# A nanobody on a rhodanese surface: greasy patches among charges

The target is a bacterial rhodanese domain, and the binder is a nanobody, a single antibody domain that makes contact mostly through its three loops, CDR1 to CDR3. The chemical problem is a mixed surface. Small hydrophobic patches want to be covered by greasy side chains, but lysines and acids sit between them and lose water when buried, so they need partners of opposite charge or a hydrogen bond. A good binder has to do both jobs within one small footprint.

All structures and binding outcomes described here came from a structure prediction model, not from experiments, so whether any of these designs really binds is unknown.

Target sequence: MEILTSKQMVALAKQDIQEVDVNKANEMIKDSKTLIVDVREPGEFAEGHIAGAVNVPRGVLEFKLDPENSKELEHLQKKDLPMLVYCRSGSRSALAVQSIQKLGYSLAVSMIGGMEQWSKDGLPATCK

Starting nanobody sequence: EVQLVESGGGLVQAGGSLRLSCVASGITLSDNLMAWYRQPPGNERDWVATIHVDLTYYADSVKGRFTVSRDNAKNTLYLQMNSLEPEDTATYYCWDIRRQIWGQGTLVTVSS

Predicted complex (target, then binder):
């Protein structure tokens, strides 16, 4: 078994997934069919998130997106729709996308720079 | 009347190429979300490729061989299919995901 650092795990994940910068992500979400998933912890989500995002913390993501396990988030279980996955800085979401691709979410992409870059660029956020 | 019309199908030998077109009438093709599906003989429709804005997504079975693209000036969606295999034999449909509109389909037959 090869032992990796968290940084190395993220770097490998980024080779396996599609990523978008915040400008492209902003274009994607103008389409009401785009699913938006925030994999941060609930406290982070409550302090500000992308409008329309659903908070699915990284630690439960695979179980909430597996229809064999749960129907709670059936509206996110649309494997034929684009999905924007983001976190604080892009690391958790890269790992998340790599993981859920194995569940068939081949249209999922990770947002580079996460909520930090989104906010730095002045893009809109909500607490609702 | 809103229609999506596919064309470009036909008989091709394994290893060959085809380019399918999907022309919209009665609507402007969305900039955001279009897909190609295919239905092999006797089977259900399978997802092939999606284009969203300028992002493209492919089923594993066609990745590297097929390319989806859009020409908004011609109101046309394309599927370039290279290195065709007999397993690619199917009726190919374009699909407007937002409007839930299918085209009529175009048959692609790949002979060995």
């Amino acid at each position: 078994m090869e032992i990796l650092t968290s940084k190395q795990m993220v770097a490998l994940a980024k080779q396996d997934i599609q990523e978008v910068d915040v400008n492209k992500a902003n274009e994607m979400i103008k389409d009401s069919k785009t699913l938006i998933v925030d994999v941060r912890e609930p406290g982070e989500f409550a302090e500000g998130h992308i409008a329309g995002a659903v908070n699915v913390p990284r630690g439960v993501l695979e179980f909430k997106l597996d229809p064999e396990n749960s129907k709670e988030l059936e509206h996110l279980q649309k494997k034929d729709l684009p999905m924007l996955v983001y976190c604080r800085s892009g690391s958790r979401s890269a790992l998340a996308v790599q993981s859920i691709q194995k569940l068939g979410y081949s249209l999922a992409v990770s947002m580079i720079g996460g909520m930090e870059q989104w906010s730095k660029d002045g893009l809109p956020a909500t607490c609702k | 009347e809103v229609q999506l019309v596919e064309s470009g199908g036909g008989l091709v030998q394994a290893g060959g190429s085809l380019r399918l077109s999907c022309v919209a009438s009665g609507i402007t093709l969305s900039d955001n979300l279009m897909a190609w599906y295919r239905q092999p003989p006797g089977n259900e429709r399978d997802w092939v490729a999606t284009i969203h804005v300028d992002l493209t997504y492919y089923a594993d079975s066609v990745k590297g061989r097929f390319t989806v693209s859009r020409d908004n000036a011609k109101n046309t969606l394309y599927l370039q299919m290279n290195s065709l295999e007999p397993e690619d034999t199917a009726t190919y449909y374009c699909w407007d995901i937002r409007r839930q509109i299918w085209g009529q389909g175009t048959l692609v037959t790949v002979s060995s």

Residues are numbered sequentially along each chain, not by an antibody scheme.

On the target, V20, M28, P82, L107 and V109 supply most of the hydrophobic surface, while K24, E27, D31 and K33 supply charge. In the starting model, binder L33 in CDR1 covered target P82. Framework W47 lay against S106 and L107, with T50 also on L107. Across CDR2, H52 touched M28 and P82 and hydrogen-bonded to D31, D54 formed a salt bridge with K24, L55 covered V20 and M28, T56 made a backbone hydrogen bond to Q18, and Y57 covered L107 and V109. In CDR3, R98 paired with D31 and lay along K33.

## CDR1 and CDR2 across P82, K24 and Q18

The first variant carried one substitution, L33F, in CDR1. The leucine had rested against target P82. The variant was predicted to bind far more weakly than the parent, which stayed as it was. The model found no reliable placement for F33, so there are no new contacts to read. One inference is that the larger aromatic ring was too bulky for the space leucine had filled.

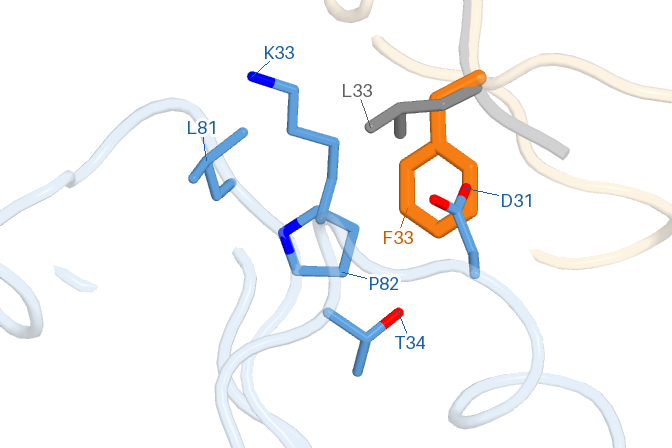
L33F laid onto the parent's pose, with the old side chain in gray, the new one in orange and target residues D31, K33, T34, L81 and P82 in blue. Throughout, dashed lines are the polar contacts of just the one model drawn; the discussion ignores those that don't recur across predictions.

The next variant combined N32R, H52M and D54Q. N32 had no steady contact with the target, H52 touched M28 and P82 and hydrogen-bonded to D31, and D54 held K24 in a salt bridge. Predicted binding fell by a large margin, and the parent was kept. Again no dependable pose emerged. Methionine cannot replace histidine's hydrogen bond, and neutral glutamine cannot replace aspartate's charge, so lost polar pairing is a plausible cause, though the three substitutions were not separated.

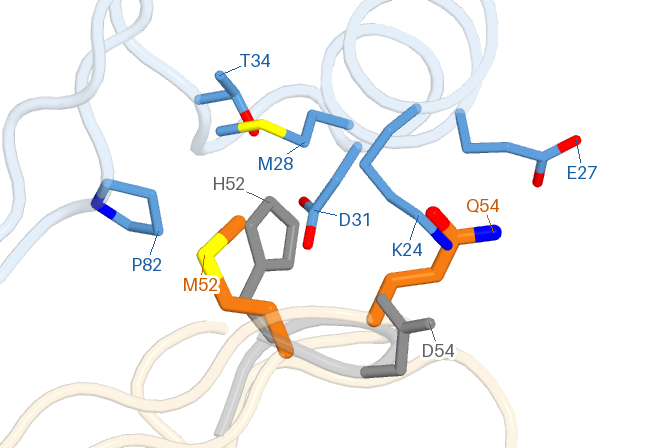
H52M and D54Q laid onto the parent's pose, with target residues K24, E27, M28, D31, T34 and P82.

T56V was then tried alone. T56 sits late in CDR2, and its contact with target Q18 ran through its backbone, not its side chain. This variant, too, was predicted to bind far more weakly, and it was not carried forward. The modelled V56 had no trustworthy position. Valine still has a backbone able to hydrogen-bond, so the contacts do not explain so large a loss.

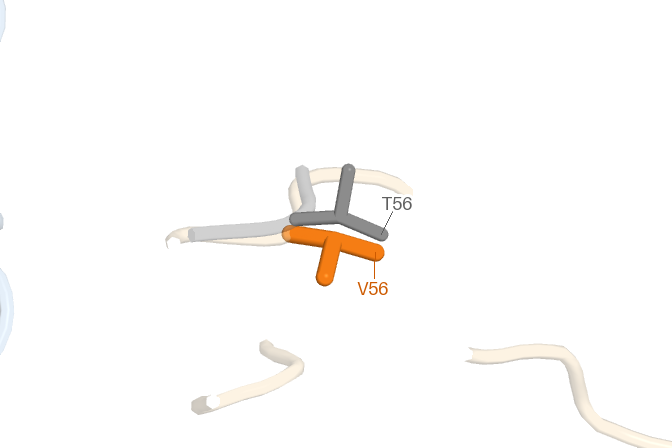
T56V laid onto the parent's pose, with no target residue close enough to be drawn.

Another triple followed at the earlier positions: N32R, H52G and D54H. The old residues were those already described, with H52 on M28, P82 and D31, and D54 on K24. The parent remained in place, because the variant was expected to bind much more weakly, with no settled pose. Glycine has no side chain to cover M28 or P82, and histidine lacks aspartate's negative charge. Either loss could contribute, and so could N32R.

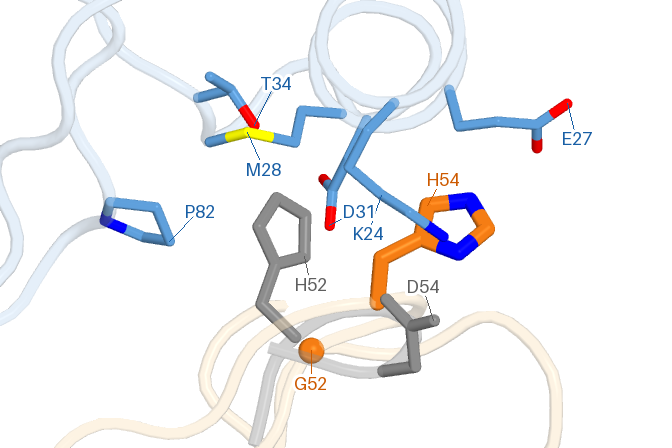
H52G and D54H laid onto the parent's pose, with target residues K24, E27, M28, D31, T34 and P82.

## The far end of CDR2: positions 56 and 57

This variant joined T56E and Y57F in CDR2 with Q100E in CDR3. T56 gave the backbone hydrogen bond to Q18, Y57 covered L107 and V109, and Q100 had no steady contact. It was predicted to bind far more tightly than the parent and became the new parent. E56 kept the backbone bond, F57 added Q18 to its packing, and E100 still touched nothing steadily. Elsewhere, H52 hydrogen-bonded to the backbone of M28, and L55 reached K24. These changes look modest beside the size of the gain, and the three substitutions cannot be credited separately.

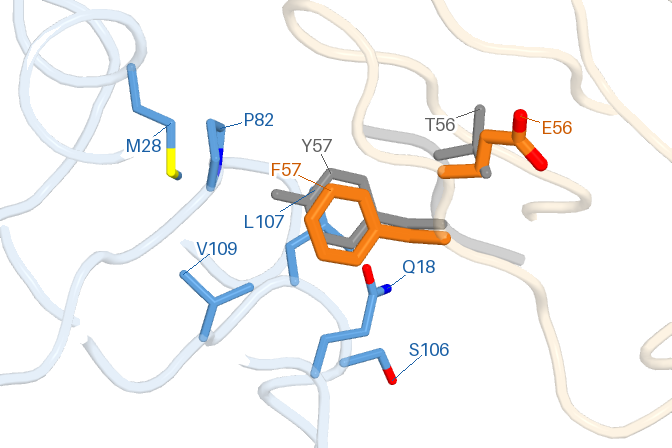
Y57F and T56E, with target residues Q18, M28, P82, S106, L107 and V109.

F57Y came next, alone, restoring the original tyrosine while keeping E56 and E100. F57 had been packed against Q18, L107 and V109. The variant was predicted to bind more tightly, and it replaced the parent. Y57 covered L107 and V109 but no longer Q18. H52 exchanged its bonds to T34 and the M28 backbone for one to D31, the V53 backbone bonded to K24, and the D54 salt bridge to K24 disappeared. The benefit may therefore lie in this rearrangement more than in contacts made by Y57 itself. It also shows that the preceding gain did not depend on keeping phenylalanine here.

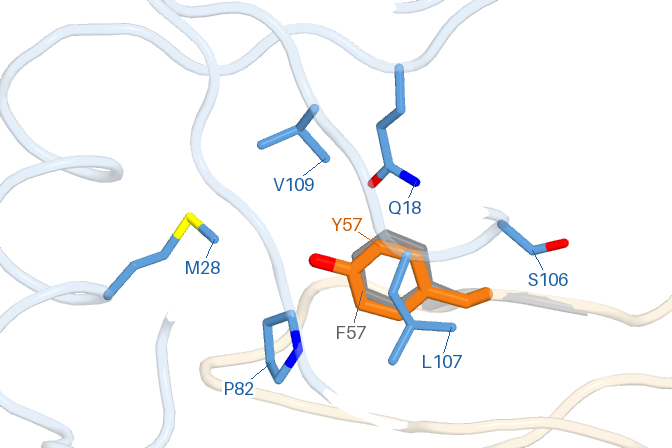
F57Y, with target residues Q18, M28, P82, S106, L107 and V109.

## L33, H52 and their neighbors around M28 and P82

The next variant combined L33F, V53L and Y57F. In the parent, L33 covered K33 and P82, V53 packed on E27 and gave its backbone bond to K24, and Y57 covered L107 and V109. Predicted binding dropped sharply, so the parent stood. Yet the model showed more packing: F33 reached D31, K33 and P82, L53 met K24, E27 and M28, and F57 regained Q18. D54 paired with K24 again, while H52 lost its bond to D31. Extra contacts did not mean better predicted binding, and poor accommodation of the bulkier F33 is one possible reason.

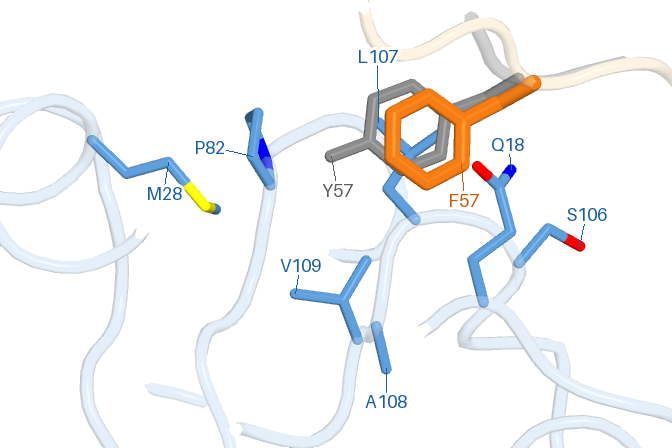
Y57F, with target residues Q18, M28, P82, S106, L107, A108 and V109.

L33P, H52I and Y57F were then combined. L33 had covered K33 and P82, H52 had joined packing on M28 and P82 to a hydrogen bond with D31, and Y57 had covered L107 and V109. The result was weaker predicted binding, a plain loss rather than a large one, and the parent was retained. P33 touched D31 and P82, I52 kept the hydrophobic contacts, and F57 added Q18. D54 recovered its salt bridge, but the V53 backbone bond and L55's packing on M28 were lost. Isoleucine cannot form histidine's hydrogen bond to D31, which may have contributed.

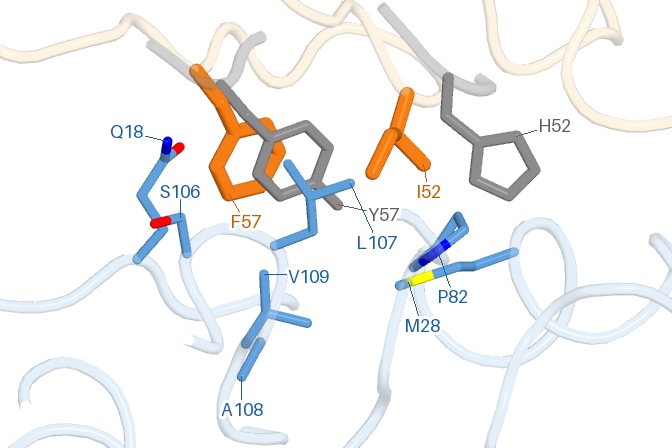
Y57F and H52I, with target residues Q18, M28, P82, S106, L107, A108 and V109.

H52F, E56T and Y57F formed the next set. H52 had its usual contacts with M28, P82 and D31, E56 its backbone bond to Q18, and Y57 its packing on L107 and V109. The variant was predicted to bind about as tightly as the parent, and it was not carried forward. F52 covered M28, D31 and P82, T56 kept the backbone bond, and F57 stayed on L107 and V109. D54 regained K24 as the V53 backbone bond to it vanished. One polar contact to K24 may have compensated for the other.

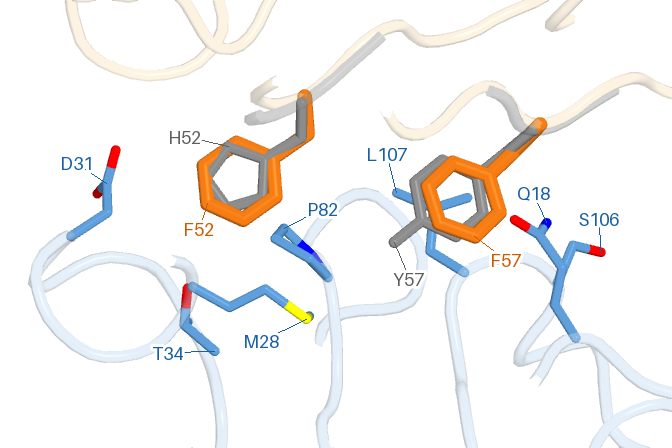
H52F and Y57F, with target residues Q18, M28, D31, T34, P82, S106 and L107.

H52F was also tested by itself, replacing the histidine that packed on M28 and P82 and hydrogen-bonded to D31. Without partners, it was predicted to bind far more weakly, leaving the parent unchanged. F52 still packed on M28, D31 and P82, so its own contacts looked much like those in the preceding variant. The listed contacts do not explain the gap. The comparison does suggest that phenylalanine here depends on its neighbors, with E56T, Y57F or both making it tolerable.

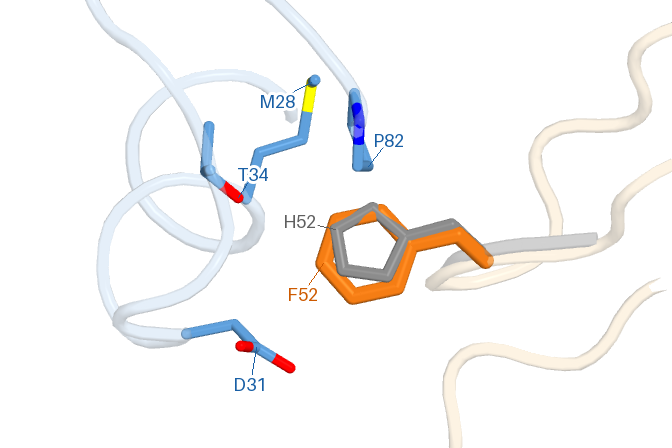
H52F, with target residues M28, D31, T34 and P82.

In CDR1, L29S and L33N were joined to H52I in CDR2. L29 had no steady contact, L33 covered K33 and P82, and H52 served M28, P82 and D31. A large loss in predicted binding followed, and the parent held. No residue settled into a reliable pose. Asparagine is polar and a poor replacement for leucine against proline, which may be part of the cause, but the substitutions were not isolated.

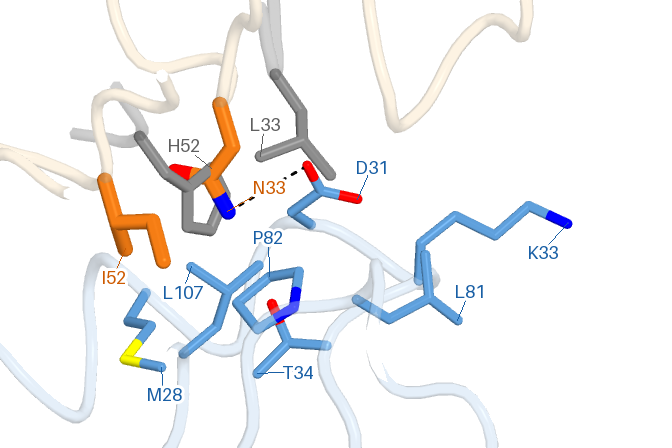
H52I and L33N, with target residues M28, D31, K33, T34, L81, P82 and L107.

L33F returned alone, now in the improved parent, where L33 covered K33 and P82. It was again predicted to bind far more weakly and was set aside. This time there was a pose to examine: F33 touched K33, L81 and P82, while H52 lost its packing on M28. The larger ring may have gained its own contact at a neighbor's expense.

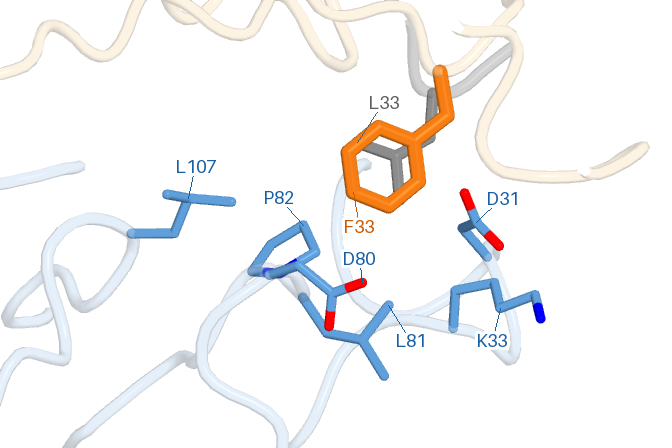
L33F, with target residues D31, K33, D80, L81, P82 and L107.

L33I, H52S and E56H were changed together, affecting the leucine on K33 and P82, the histidine on M28, P82 and D31, and the backbone bond to Q18. The parent survived once more, as predicted binding was far weaker. I33 packed on D31 and P82 and gave a backbone bond to D31, S52 kept only P82, and H56 held its backbone bond. D54 paired with K24, and I97 and R98 packed on K33, but R98 lost its salt bridge with D31, W47 lost S106 and V53 lost its backbone bond to K24. The small, polar serine left M28 less covered, one likely cost among several.

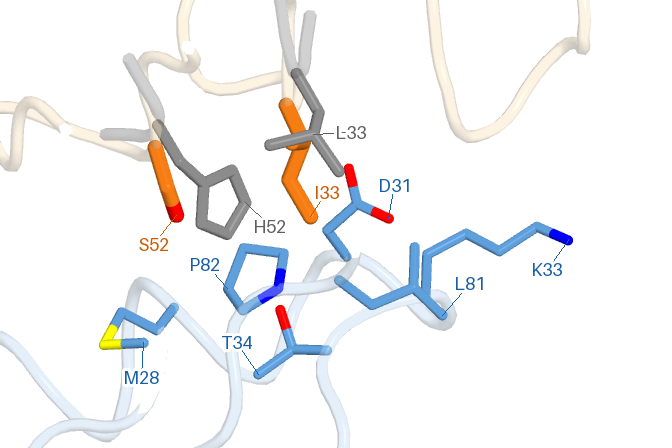
L33I and H52S, with target residues M28, D31, K33, T34, L81 and P82.

## CDR3 beside D31 and L81

I97L changed a CDR3 residue that only grazed K33, D80 and L81. Predicted binding was about the same, and the parent was kept. L97 packed more firmly on D80 and L81, while H52 lost its contact with M28. The two hydrophobic side chains are similar in size, so a small effect is unsurprising, and the gain and loss in packing may have offset each other.

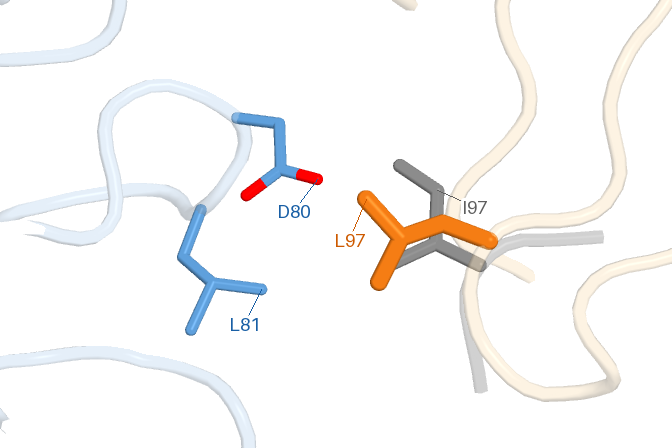
I97L, with target residues D80 and L81.

The next variant put R98L together with L33F and T50M. R98 had a salt bridge with D31, L33 covered K33 and P82, and T50 packed on L107. It was predicted to bind far more weakly, did not advance, and gave no confident arrangement at these positions. Leucine cannot pair with D31's negative charge, a plausible contributor, though L33F had already proved costly by itself in the model.

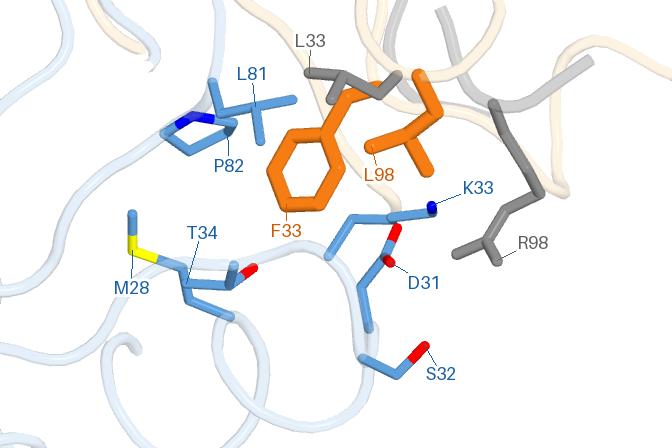
L33F and R98L, with target residues M28, D31, S32, K33, T34, L81 and P82.

## The CDR2 tip over K24, E27 and M28

H52F, V53L and Y57F were now combined, with L33 and E56 left intact. H52 had packed on M28 and P82 and bonded to D31, V53 had packed on E27 with a backbone bond to K24, and Y57 had covered L107 and V109. The variant was predicted to bind more tightly and became the parent. F52 covered M28, D31 and P82, L53 reached E27 and M28, and F57 extended to Q18. D54 regained its salt bridge with K24. Greater hydrophobic cover over M28, with a charge pair beside it, is a reasonable explanation, but the credit belongs to the set.

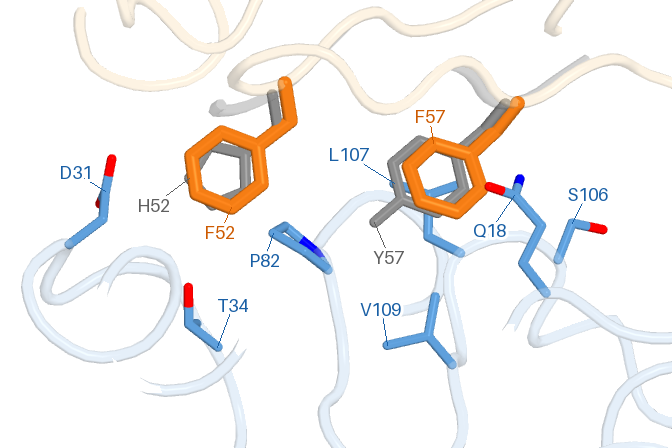
Y57F and H52F, with target residues Q18, D31, T34, P82, S106, L107 and V109.

F52Q, L53I and D54Y then altered three neighbors: F52 on M28, D31 and P82, L53 on E27 and M28, and D54 paired with K24. Predicted binding became far weaker, so the parent stayed. Q52 hydrogen-bonded to D31 and T34 but kept only P82 in its packing, I53 touched only E27, and Y54 merely brushed K24. New hydrogen bonds probably did not repay the loss of both side chains from M28, together with the charge pair.

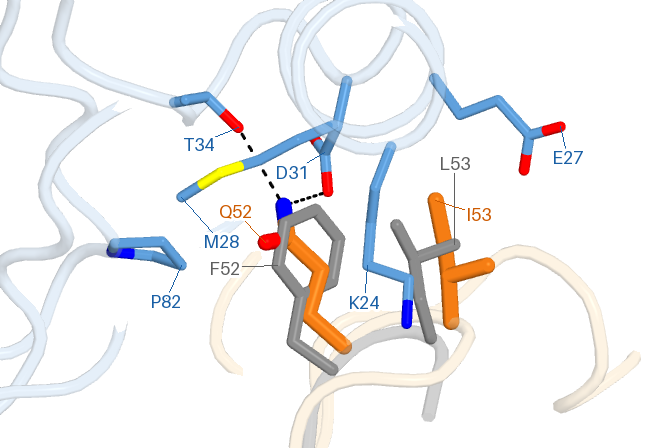
F52Q and L53I, with target residues K24, E27, M28, D31, T34 and P82.

D54G removed the acidic side chain that paired with K24 and changed nothing else. The variant was predicted to bind about as well as the parent, which was retained. G54 made no steady contact, but the backbone of L53 picked up a hydrogen bond to K24. That bond may have made up for the lost salt bridge.

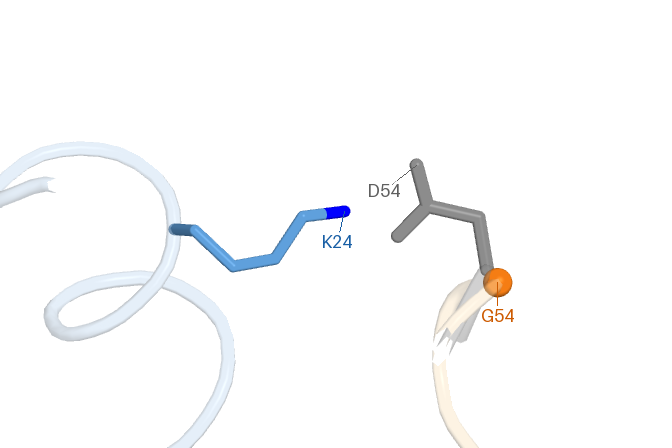
D54G, with target residue K24.

The best design overall was therefore the one that introduced H52F, V53L and Y57F together. It also carries T56E and Q100E from earlier, and it was predicted to bind far more tightly than the starting nanobody.

Final nanobody sequence: EVQLVESGGGLVQAGGSLRLSCVASGITLSDNLMAWYRQPPGNERDWVATIFLDLEFYADSVKGRFTVSRDNAKNTLYLQMNSLEPEDTATYYCWDIRREIWGQGTLVTVSS

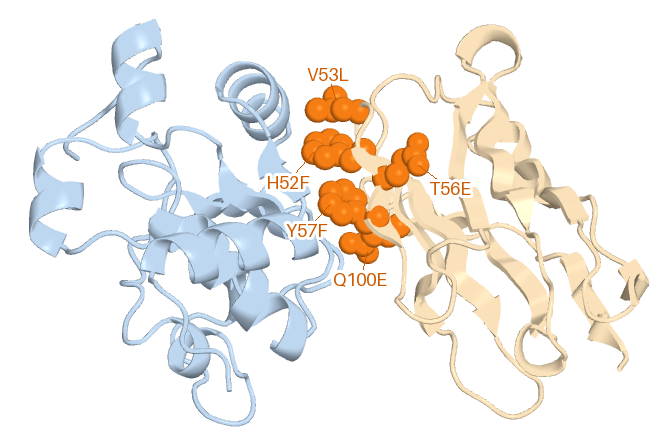
The whole final complex, with the target in pale blue, the binder in pale orange and the side chains that differ from the start as orange spheres.

## What this target wants from a binder

The predictions favor a hydrophobic CDR2 face with charges placed at its edges. Position 33 is best left as leucine against P82. Phenylalanine was costly there even alone, in two backgrounds, and every combination that changed this leucine did worse.

Position 52 needs a side chain that covers both M28 and P82. Histidine does this and also bonds to D31. Phenylalanine can do it, but only with suitable neighbors: alone it was poor, while with Y57F and V53L it was part of the best set. Leucine at 53 adds cover over M28 in that setting. Position 57 calls for an aromatic residue against L107 and V109, and whether tyrosine or phenylalanine is better appears to depend on the surrounding residues.

At 56, the backbone bond to Q18 persisted with threonine, glutamate or histidine, whereas valine was predicted to be harmful. Glutamate belongs to the best design, but its own contribution, like that of E100, was never isolated. K24 favors a polar partner, either the acid at 54 or a backbone bond from 53, and D54 itself appears replaceable in the final setting. R98 is worth keeping opposite D31, though its loss was tested only alongside other changes. W47 and L55 were never varied, so their packing on L107 and on V20 and M28 is a feature to preserve, not a proven need.

What to avoid is bulk at 33, small or purely polar side chains at 52, and judging a variant by its number of contacts alone.